The starting design, a 121-residue nanobody, sat against helices and adjoining loops of a DinB-like domain-containing protein from Paenibacillus.

Target: MDTTITRNNDEIRRNFELTLERYLQELELMSDAQLSYKPSDIEWSVGQMYQHLIQSAMKMHLANVRLCISADEDSGKKKNQGKTETGEAVFAQTSFPPIRIRVPASPEYTPLQPDGRESIIQGFNEVSDEMRRMELLLEGTTQECTLAHPSFGGLNAEEWFALVEMHYRHHFLQLERLKMAWEERVQR

Starting binder: EVQLVESGGGTVQPGGSLRLSCEVSGTNIIPVSMGWDRQAPGKQRELVATIITNGKEIYADSVKGRFAISRDKDKNTVYLEMNNLKPEDTAVYYCDVDYIDKKTKKLTRSWGQGTQVTVSS

Co-folded model of the target and the binder:
């Protein structure tokens, strides 16, 4: 029992909602200037980090939950490789390495600044709704189909679902760093 | 381009029944699931029921046992049988489809325009 997520999906969804609430509370406390502030040309703003959270969840993580579920029942003996060493460590420890979109850094993977705080709120609400939808869809799945994550290797539907919560929780480190960078800028 | 057309909505007394249907049209798609969401005034859109192409049916707790989802075997039409309707079921009901776009190979979701269901005494 060394590599399997042991939390049930209800617990994961509830923990995600607590994490999301904290991100929304922090957003409410930020000015528009703080939201768009980049500490340097190679770092993201908080707004870009929020866009990354929304896009990774909607376009990759939760999309892959749906794809795994749709393939899983009897066609779902589609074998992918197991997890990488990094993937095994992440799921065993519930800890992530620093996020670089899990892919090579490039302009096409750099999140755009958001249109504004309302677009972020709408995007987070969409992720929250999709998490609840996937929780229901995961009931009774066999967890045999996997889809490859660029850094973690083959993940099944429940692991892609759990990844959303783990990924959101991990970005608190980046959020705190960006808040400190803004505070230092304002003191100048 | 995918189009979804809902029909079968209307006004009914509490305890009544309605059958919604949704015809999905479009080329170059591979359906993955079809379903129904609803949105009551002042509330967020919420899942009602989904049927996956493998036949698995999923229901929101609030409608389980009262609603039944099904689809045409040729995969063009999805139905929602709504029984023992309550005032709380009053909403605009939206058909949705998840599909793989054959050109982009991406999973995509499309929504219909909605059909009104009103349950009032």
């Amino acid at each position: 029992m060394d590599t399997t997520i042991t939390r049930n999906n209800d617990e994961i969804r509830r923990n995600f909602e607590l994490t999301l609430e904290r991100y929304l509370q922090e957003l409410e406390l930020m000015s528009d200037a703080q939201l768009s502030y980049k500490p340097s040309d190679i770092e993201w703003s908080v707004g870009q980090m929020y866009q990354h959270l929304i896009q990774s969840a909607m376009k990759m993580h939760l999309a892959n939950v749906r794809l795994c579920i749709s393939a899983d029942e009897d066609s779902g003996k589609k074998k992918n490789q197991g997890k990488t060493e990094t993937g095994e460590a992440v799921f065993a420890q519930t800890s992530f390495p620093p996020i670089r979109i899990r892919v090579p850094a490039s302009p096409e993977y750099t999140p755009l600044q958001p249109d504004g705080r309302e677009s972020i709120i709408q995007g987070f609400n969409e992720v929250s709704d999709e998490m609840r939808r996937m929780e229901l869809l995961l009931e009774g799945t066999t967890q045999e189909c996997t889809l490859a994550h660029p850094s973690f290797g083959g993940l099944n539907a429940e692991e892609w679902f759990a990844l959303v919560e783990m990924h959101y929780r991990h970005h608190f480190l980046q959020l705190e760093r960006l808040k400190m960078a803004w505070e230092e800028r304002v003191q100048r | 381009e995918v189009q979804l057309v809902e029909s079968g909505g209307g006004t009914v007394q509490p305890g009544g029944s309605l059958r919604l249907s949704c015809e999905v049209s479009g080329t170059n798609i591979i359906p993955v699931s079809m379903g129904w969401d609803r949105q009551a005034p002042g509330k967020q859109r919420e899942l009602v029921a989904t049927i996956i192409t493998n036949g698995k049916e999923i229901y929101a707790d609030s409608v389980k046992g009262r609603f039944a989802i099904s689809r045409d075997k040729d995969k063009n039409t999805v139905y929602l049988e709504m029984n023992n309707l309550k005032p709380e079921d009053t909403a605009v009901y939206y058909c949705d489809v998840d599909y793989i776009d054959k050109k982009t190979k991406k999973l995509t979701r499309s929504w219909g325009q909605g059909t009104q269901v009103t349950v009032s005494s």

Numbering runs sequentially along each chain, not by an antibody scheme. The binder's D37, D98 and R109 formed salt bridges with target R133, R66 and E130, respectively. Its CDR2 covered target L136 and L137, while CDR3 lay against target A63 and L67. All structures and binding effects here were computed, not measured in a laboratory.

The first candidate changed L to Q at position 107 and R to H at position 109. The leucine had touched target A63, R66 and L67, and the arginine had paired with target E130. Predicted binding worsened, so the start remained the working design. No reliable pose emerged, though lost hydrophobic packing or charge pairing could have been responsible.

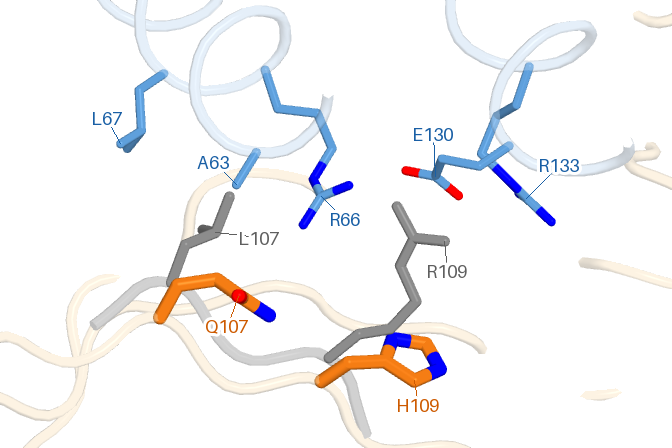
Edits to Q107 and H109 are overlaid on the earlier pose, with old side chains gray, new ones orange, and target A63, R66, L67, E130 and R133 blue. The close-ups each come from a single predicted structure, whose polar contacts are dashed; the description keeps to bonds found in a majority of the models.

Next came V to H at position 32, beside target S70, and I to V at position 58, against target L136 and L137. The pair shifted modelled binding favorably and was kept. H32 hydrogen-bonded to target S70, V58 retained both leucines, and binder K64 and D96 gained salt bridges to target E139 and R133. Either edit could have supplied the benefit.

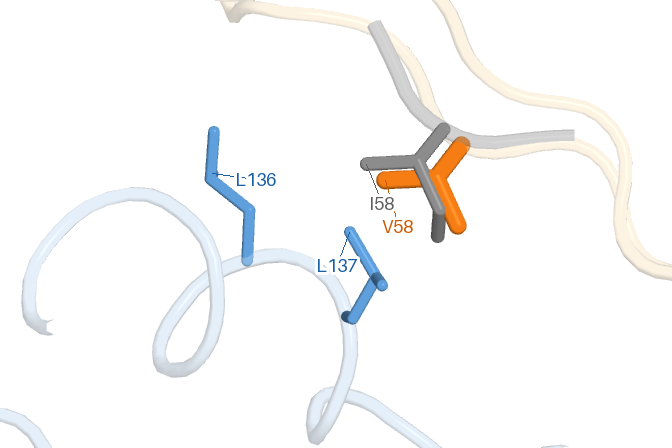
I to V at position 58 is shown with target L136 and L137.

On those same leucines, a candidate tried V to L at position 58. Predicted binding suffered badly, and valine stayed. The binder could not be placed with confidence, suggesting that this spot suited a compact, beta-branched side chain.

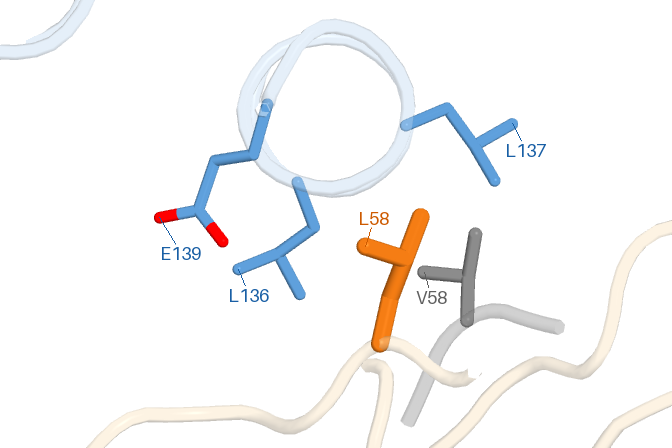
V to L at position 58 appears beside target L136, L137 and E139.

K to Y at position 56 replaced a lysine that hydrogen-bonded to target T141 and the backbone of L137 and E139. The calculation suggested much poorer binding, and lysine stayed. No dependable pose resulted; a rigid, neutral ring probably could not replace a flexible, positive donor.

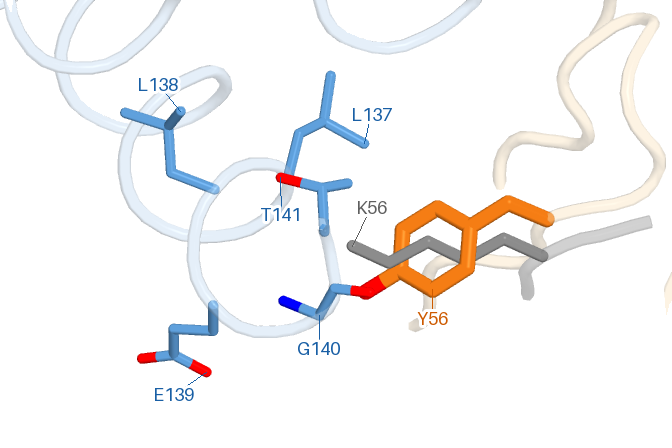
K to Y at position 56 faces target L137 through T141.

H to L at position 32 replaced the histidine bonded to target S70. With this edit, affinity was expected to rise, and it entered the working design. Leucine still touched that serine, while binder I52 gained target I69 and binder L107 lost target L67. Nonpolar packing apparently served better here than the side-chain hydrogen bond.

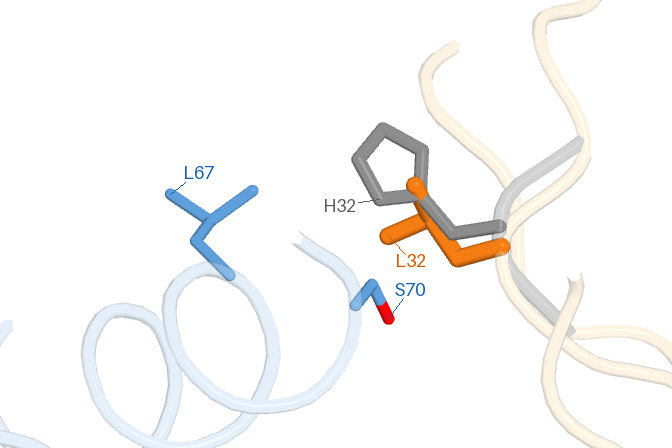
H to L at position 32 is shown with target L67 and S70.

Another candidate combined S to M at position 33, which had no steady partner, with D to L at position 96, which had paired with target R133. Computed binding improved, and both were carried forward. M33 reached target R66 and L137, L96 only grazed target R133, and binder K64 lost its salt bridge. The added packing may have outweighed the two lost ion pairs.

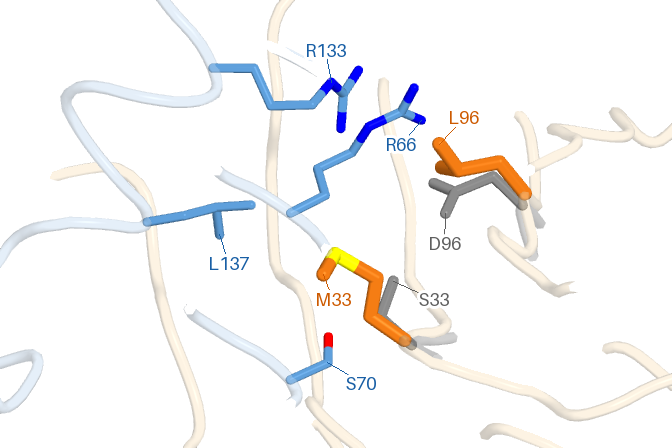
Edits to M33 and L96 appear with target R66, S70, R133 and L137.

L to M at position 32, on target S70, came with V to D at position 58, on target L136 and L137. Together they shifted predicted binding very unfavorably and were dropped. There was no trustworthy pose, but burying a carboxylate against leucines was a likely cost.

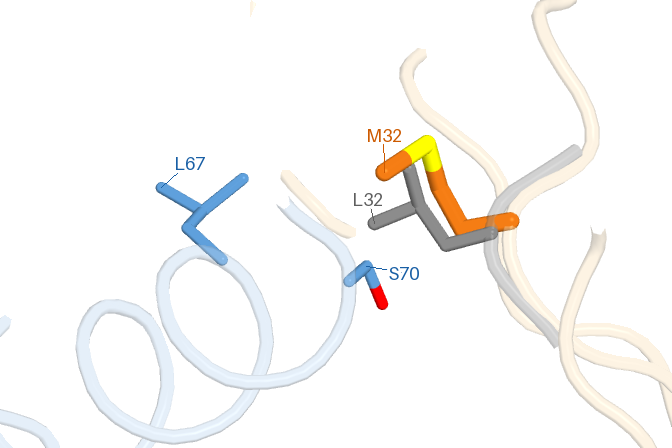
L to M at position 32 is overlaid on the earlier pose near target L67 and S70.

V to F at position 58 and D to E at position 98 altered the partners of the target's leucine pair and R66, respectively. Modelled binding suffered heavily, and neither was kept. E98 preserved the salt bridge, but F58 lost target L136, and binder K56 traded its backbone bonds to target L137 and E139 for one to G140. The ring may have displaced CDR2.

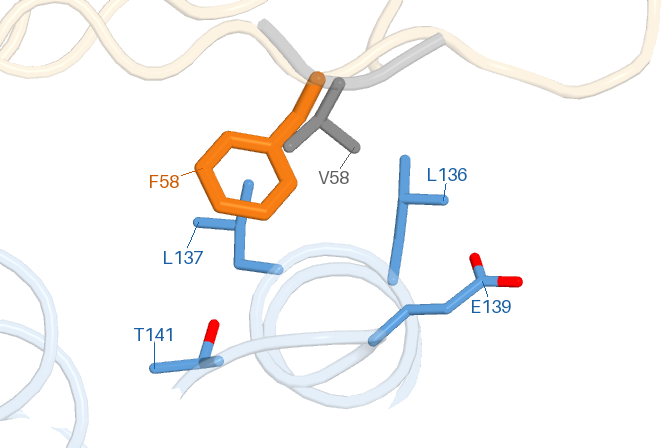
V to F at position 58 is shown with target L136, L137, E139 and T141.

L to D at position 32, on target S70, accompanied L to I at position 107, on target A63 and R66. The prediction suggested far poorer binding, so both leucines stayed. D32 paired with target R66, I107 touched target A63 and L67, and binder M33, T50 and I52 changed partners. The new salt bridge may have come at the expense of neighboring packing.

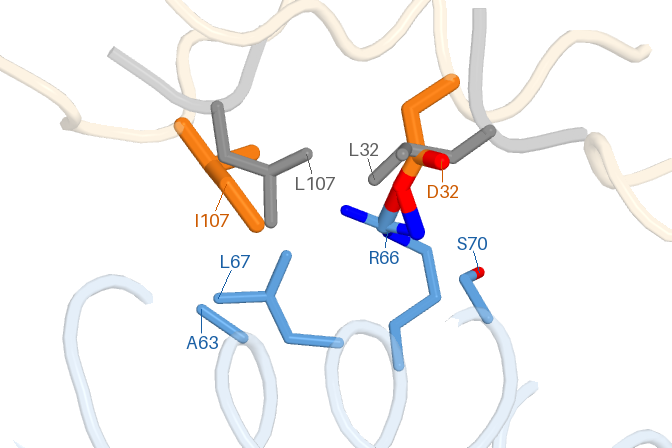
Edits to D32 and I107 appear with target A63, R66, L67 and S70.

The next candidate made K to R at position 56, which held target L137, E139 and T141, and L to V at position 107, which touched target A63 and R66. Predicted affinity rose, and both joined the working design. R56 kept the hydrogen bonds, and V107 touched target A63 and L67. Binder L32 gained target L67 and a backbone hydrogen bond to target S70. Better seating perhaps offset binder D98 approaching the like-charged target E130.

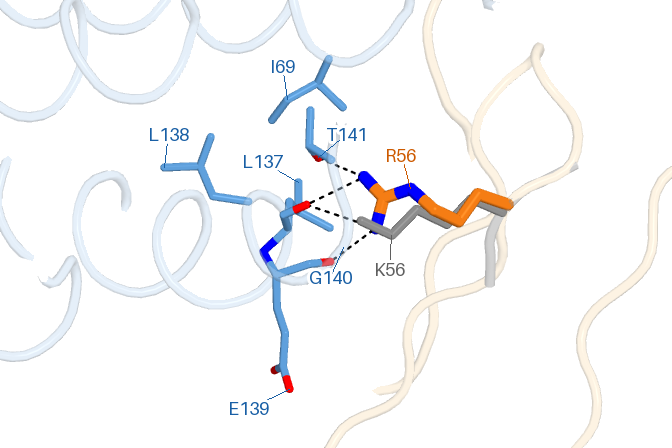
K to R at position 56 faces target I69 and L137 through T141.

T to R at position 50, against target L137, was paired with I to V at position 52, against target I69 and S70. Computed binding worsened sharply, and the pair was discarded. Without a reliable pose, crowding by the long, charged arginine remained only a plausible cause.

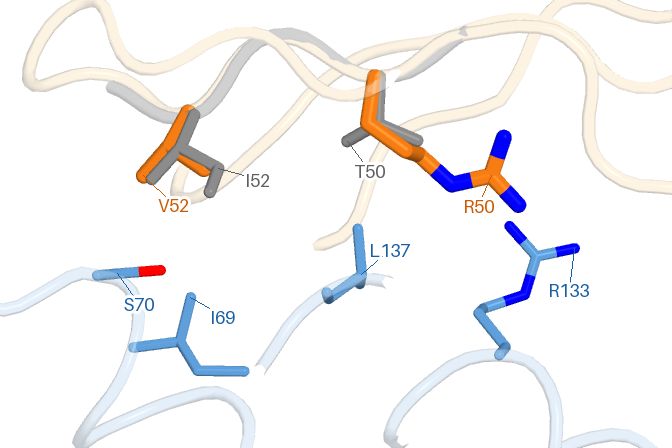
Edits to R50 and V52 are overlaid on the earlier pose near target I69, S70, R133 and L137.

L to A at position 96, which grazed target R133, came with D to V at position 98, which paired with target R66. Placed in the working design, they moved predicted binding far in the unfavorable direction and were dropped. No convincing pose formed, possibly because that target R66 had lost its countercharge.

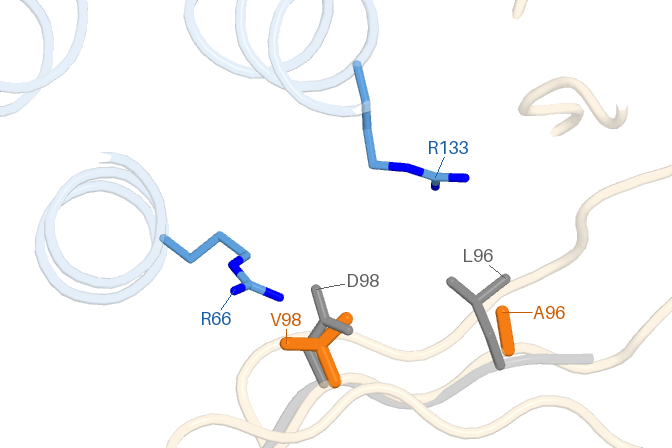
Edits to A96 and V98 are overlaid on the earlier pose near target R66 and R133.

V to F at position 58, on the target's leucine pair, was then combined with R to K at position 109, which paired with target E130 and leaned on R133. Modelled binding suffered, and neither was retained. F58 touched both leucines and K109 kept the salt bridge, but its packing on target R133 disappeared, as did binder R56's bond to target L137. Either loss might have mattered.

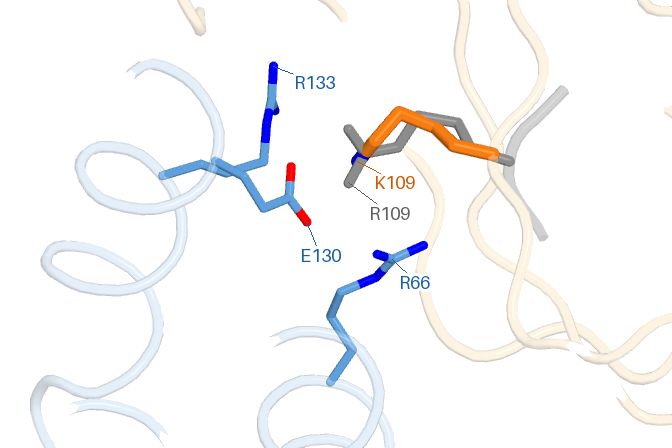
R to K at position 109 is shown with target R66, E130 and R133.

L to F at position 32, on target L67 and S70, accompanied L to N at position 96, at the fringe of target R133. The calculation pointed to poorer binding, leaving the working design unchanged. N96 remained marginal, while F32 added target R66 but lost the backbone bond to target S70, possibly a poor trade.

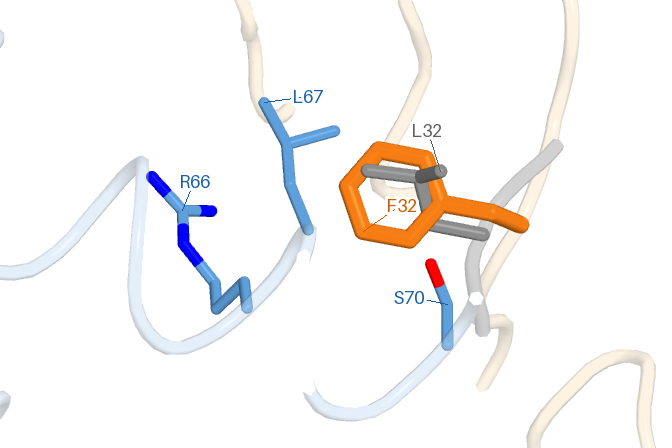
L to F at position 32 appears beside target R66, L67 and S70.

Another candidate made I to F at position 52, on target I69 and S70, and N to S at position 54, which brushed target I69 and A71. Affinity was expected to fall, and both were set aside. The new residues and binder R56 all engaged target E73, but R56 lost its bonds to target L137 and T141, which may have been worth more.

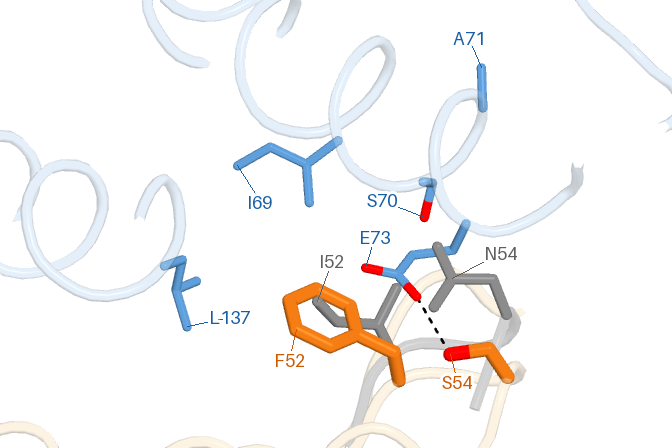
Edits to F52 and S54 appear with target I69, S70, A71, E73 and L137.

I to L at position 52, on target I69 and S70, came with E to K at position 57, which lacked a steady contact. Predicted binding roughly held, and the working design stayed. L52 touched only target I69 and binder R56 lost target T141, but binder N54 gained a hydrogen bond to the target's I69 backbone, perhaps compensating.

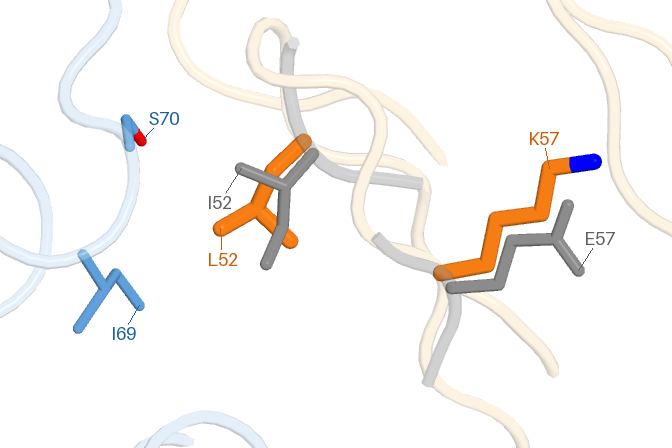
Edits to L52 and K57 are shown with target I69 and S70.

L to F at position 32, on target L67 and S70, was also tried alone. It shifted computed binding unfavorably and was rejected. The ring again reached target R66 while the backbone bond vanished, and binder I52 lost target I69. Its bulk seemed sufficient to unsettle this patch without any edit at position 96.

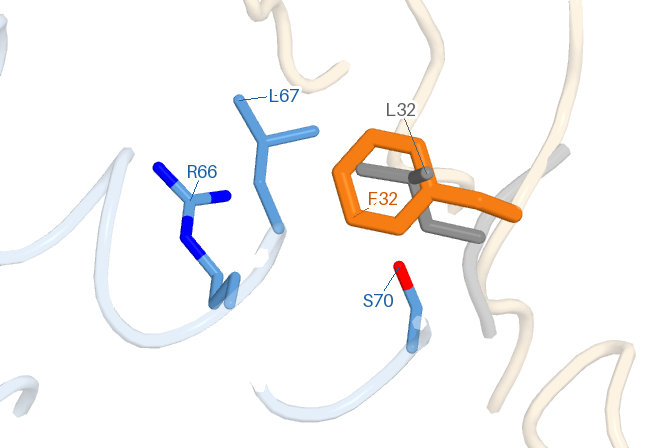
L to F at position 32 is shown with target R66, L67 and S70.

The best design overall carried L32, M33, R56, V58, L96 and V107. It had a confidently modelled interface and was predicted to bind far better than the start.

Final binder: EVQLVESGGGTVQPGGSLRLSCEVSGTNIIPLMMGWDRQAPGKQRELVATIITNGREVYADSVKGRFAISRDKDKNTVYLEMNNLKPEDTAVYYCLVDYIDKKTKKVTRSWGQGTQVTVSS

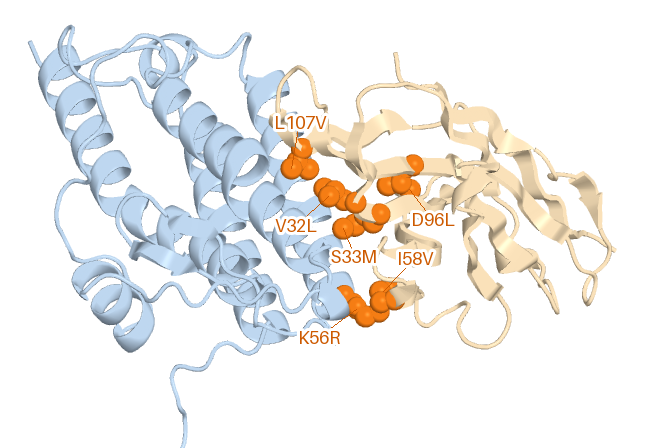
The whole final complex shows the target pale blue, the binder pale orange, and side chains differing from the start as orange spheres.

Against this target, the predictions favored closely fitted aliphatic side chains: leucine at binder position 32 against target L67 and S70, and valine at 58 against target L136 and L137. Binder M33, L47, T50, I52, I100 and V107 extended that packing. Only L32 was isolated as a gain, since the other retained edits arrived in pairs.

Around this packing, they favored a flexible, positive donor at binder position 56 for the target's L137 to T141 stretch. The best design also kept acids at 37 and 98 facing target R133 and R66, and arginine at 109 facing target E130, though none was tested alone. Single edits argued against phenylalanine at 32, tyrosine at 56 and leucine at 58. Paired edits warned, less directly, against charges at 32, 50 or 58, rings at 52 or 58, and removing the acid at 98.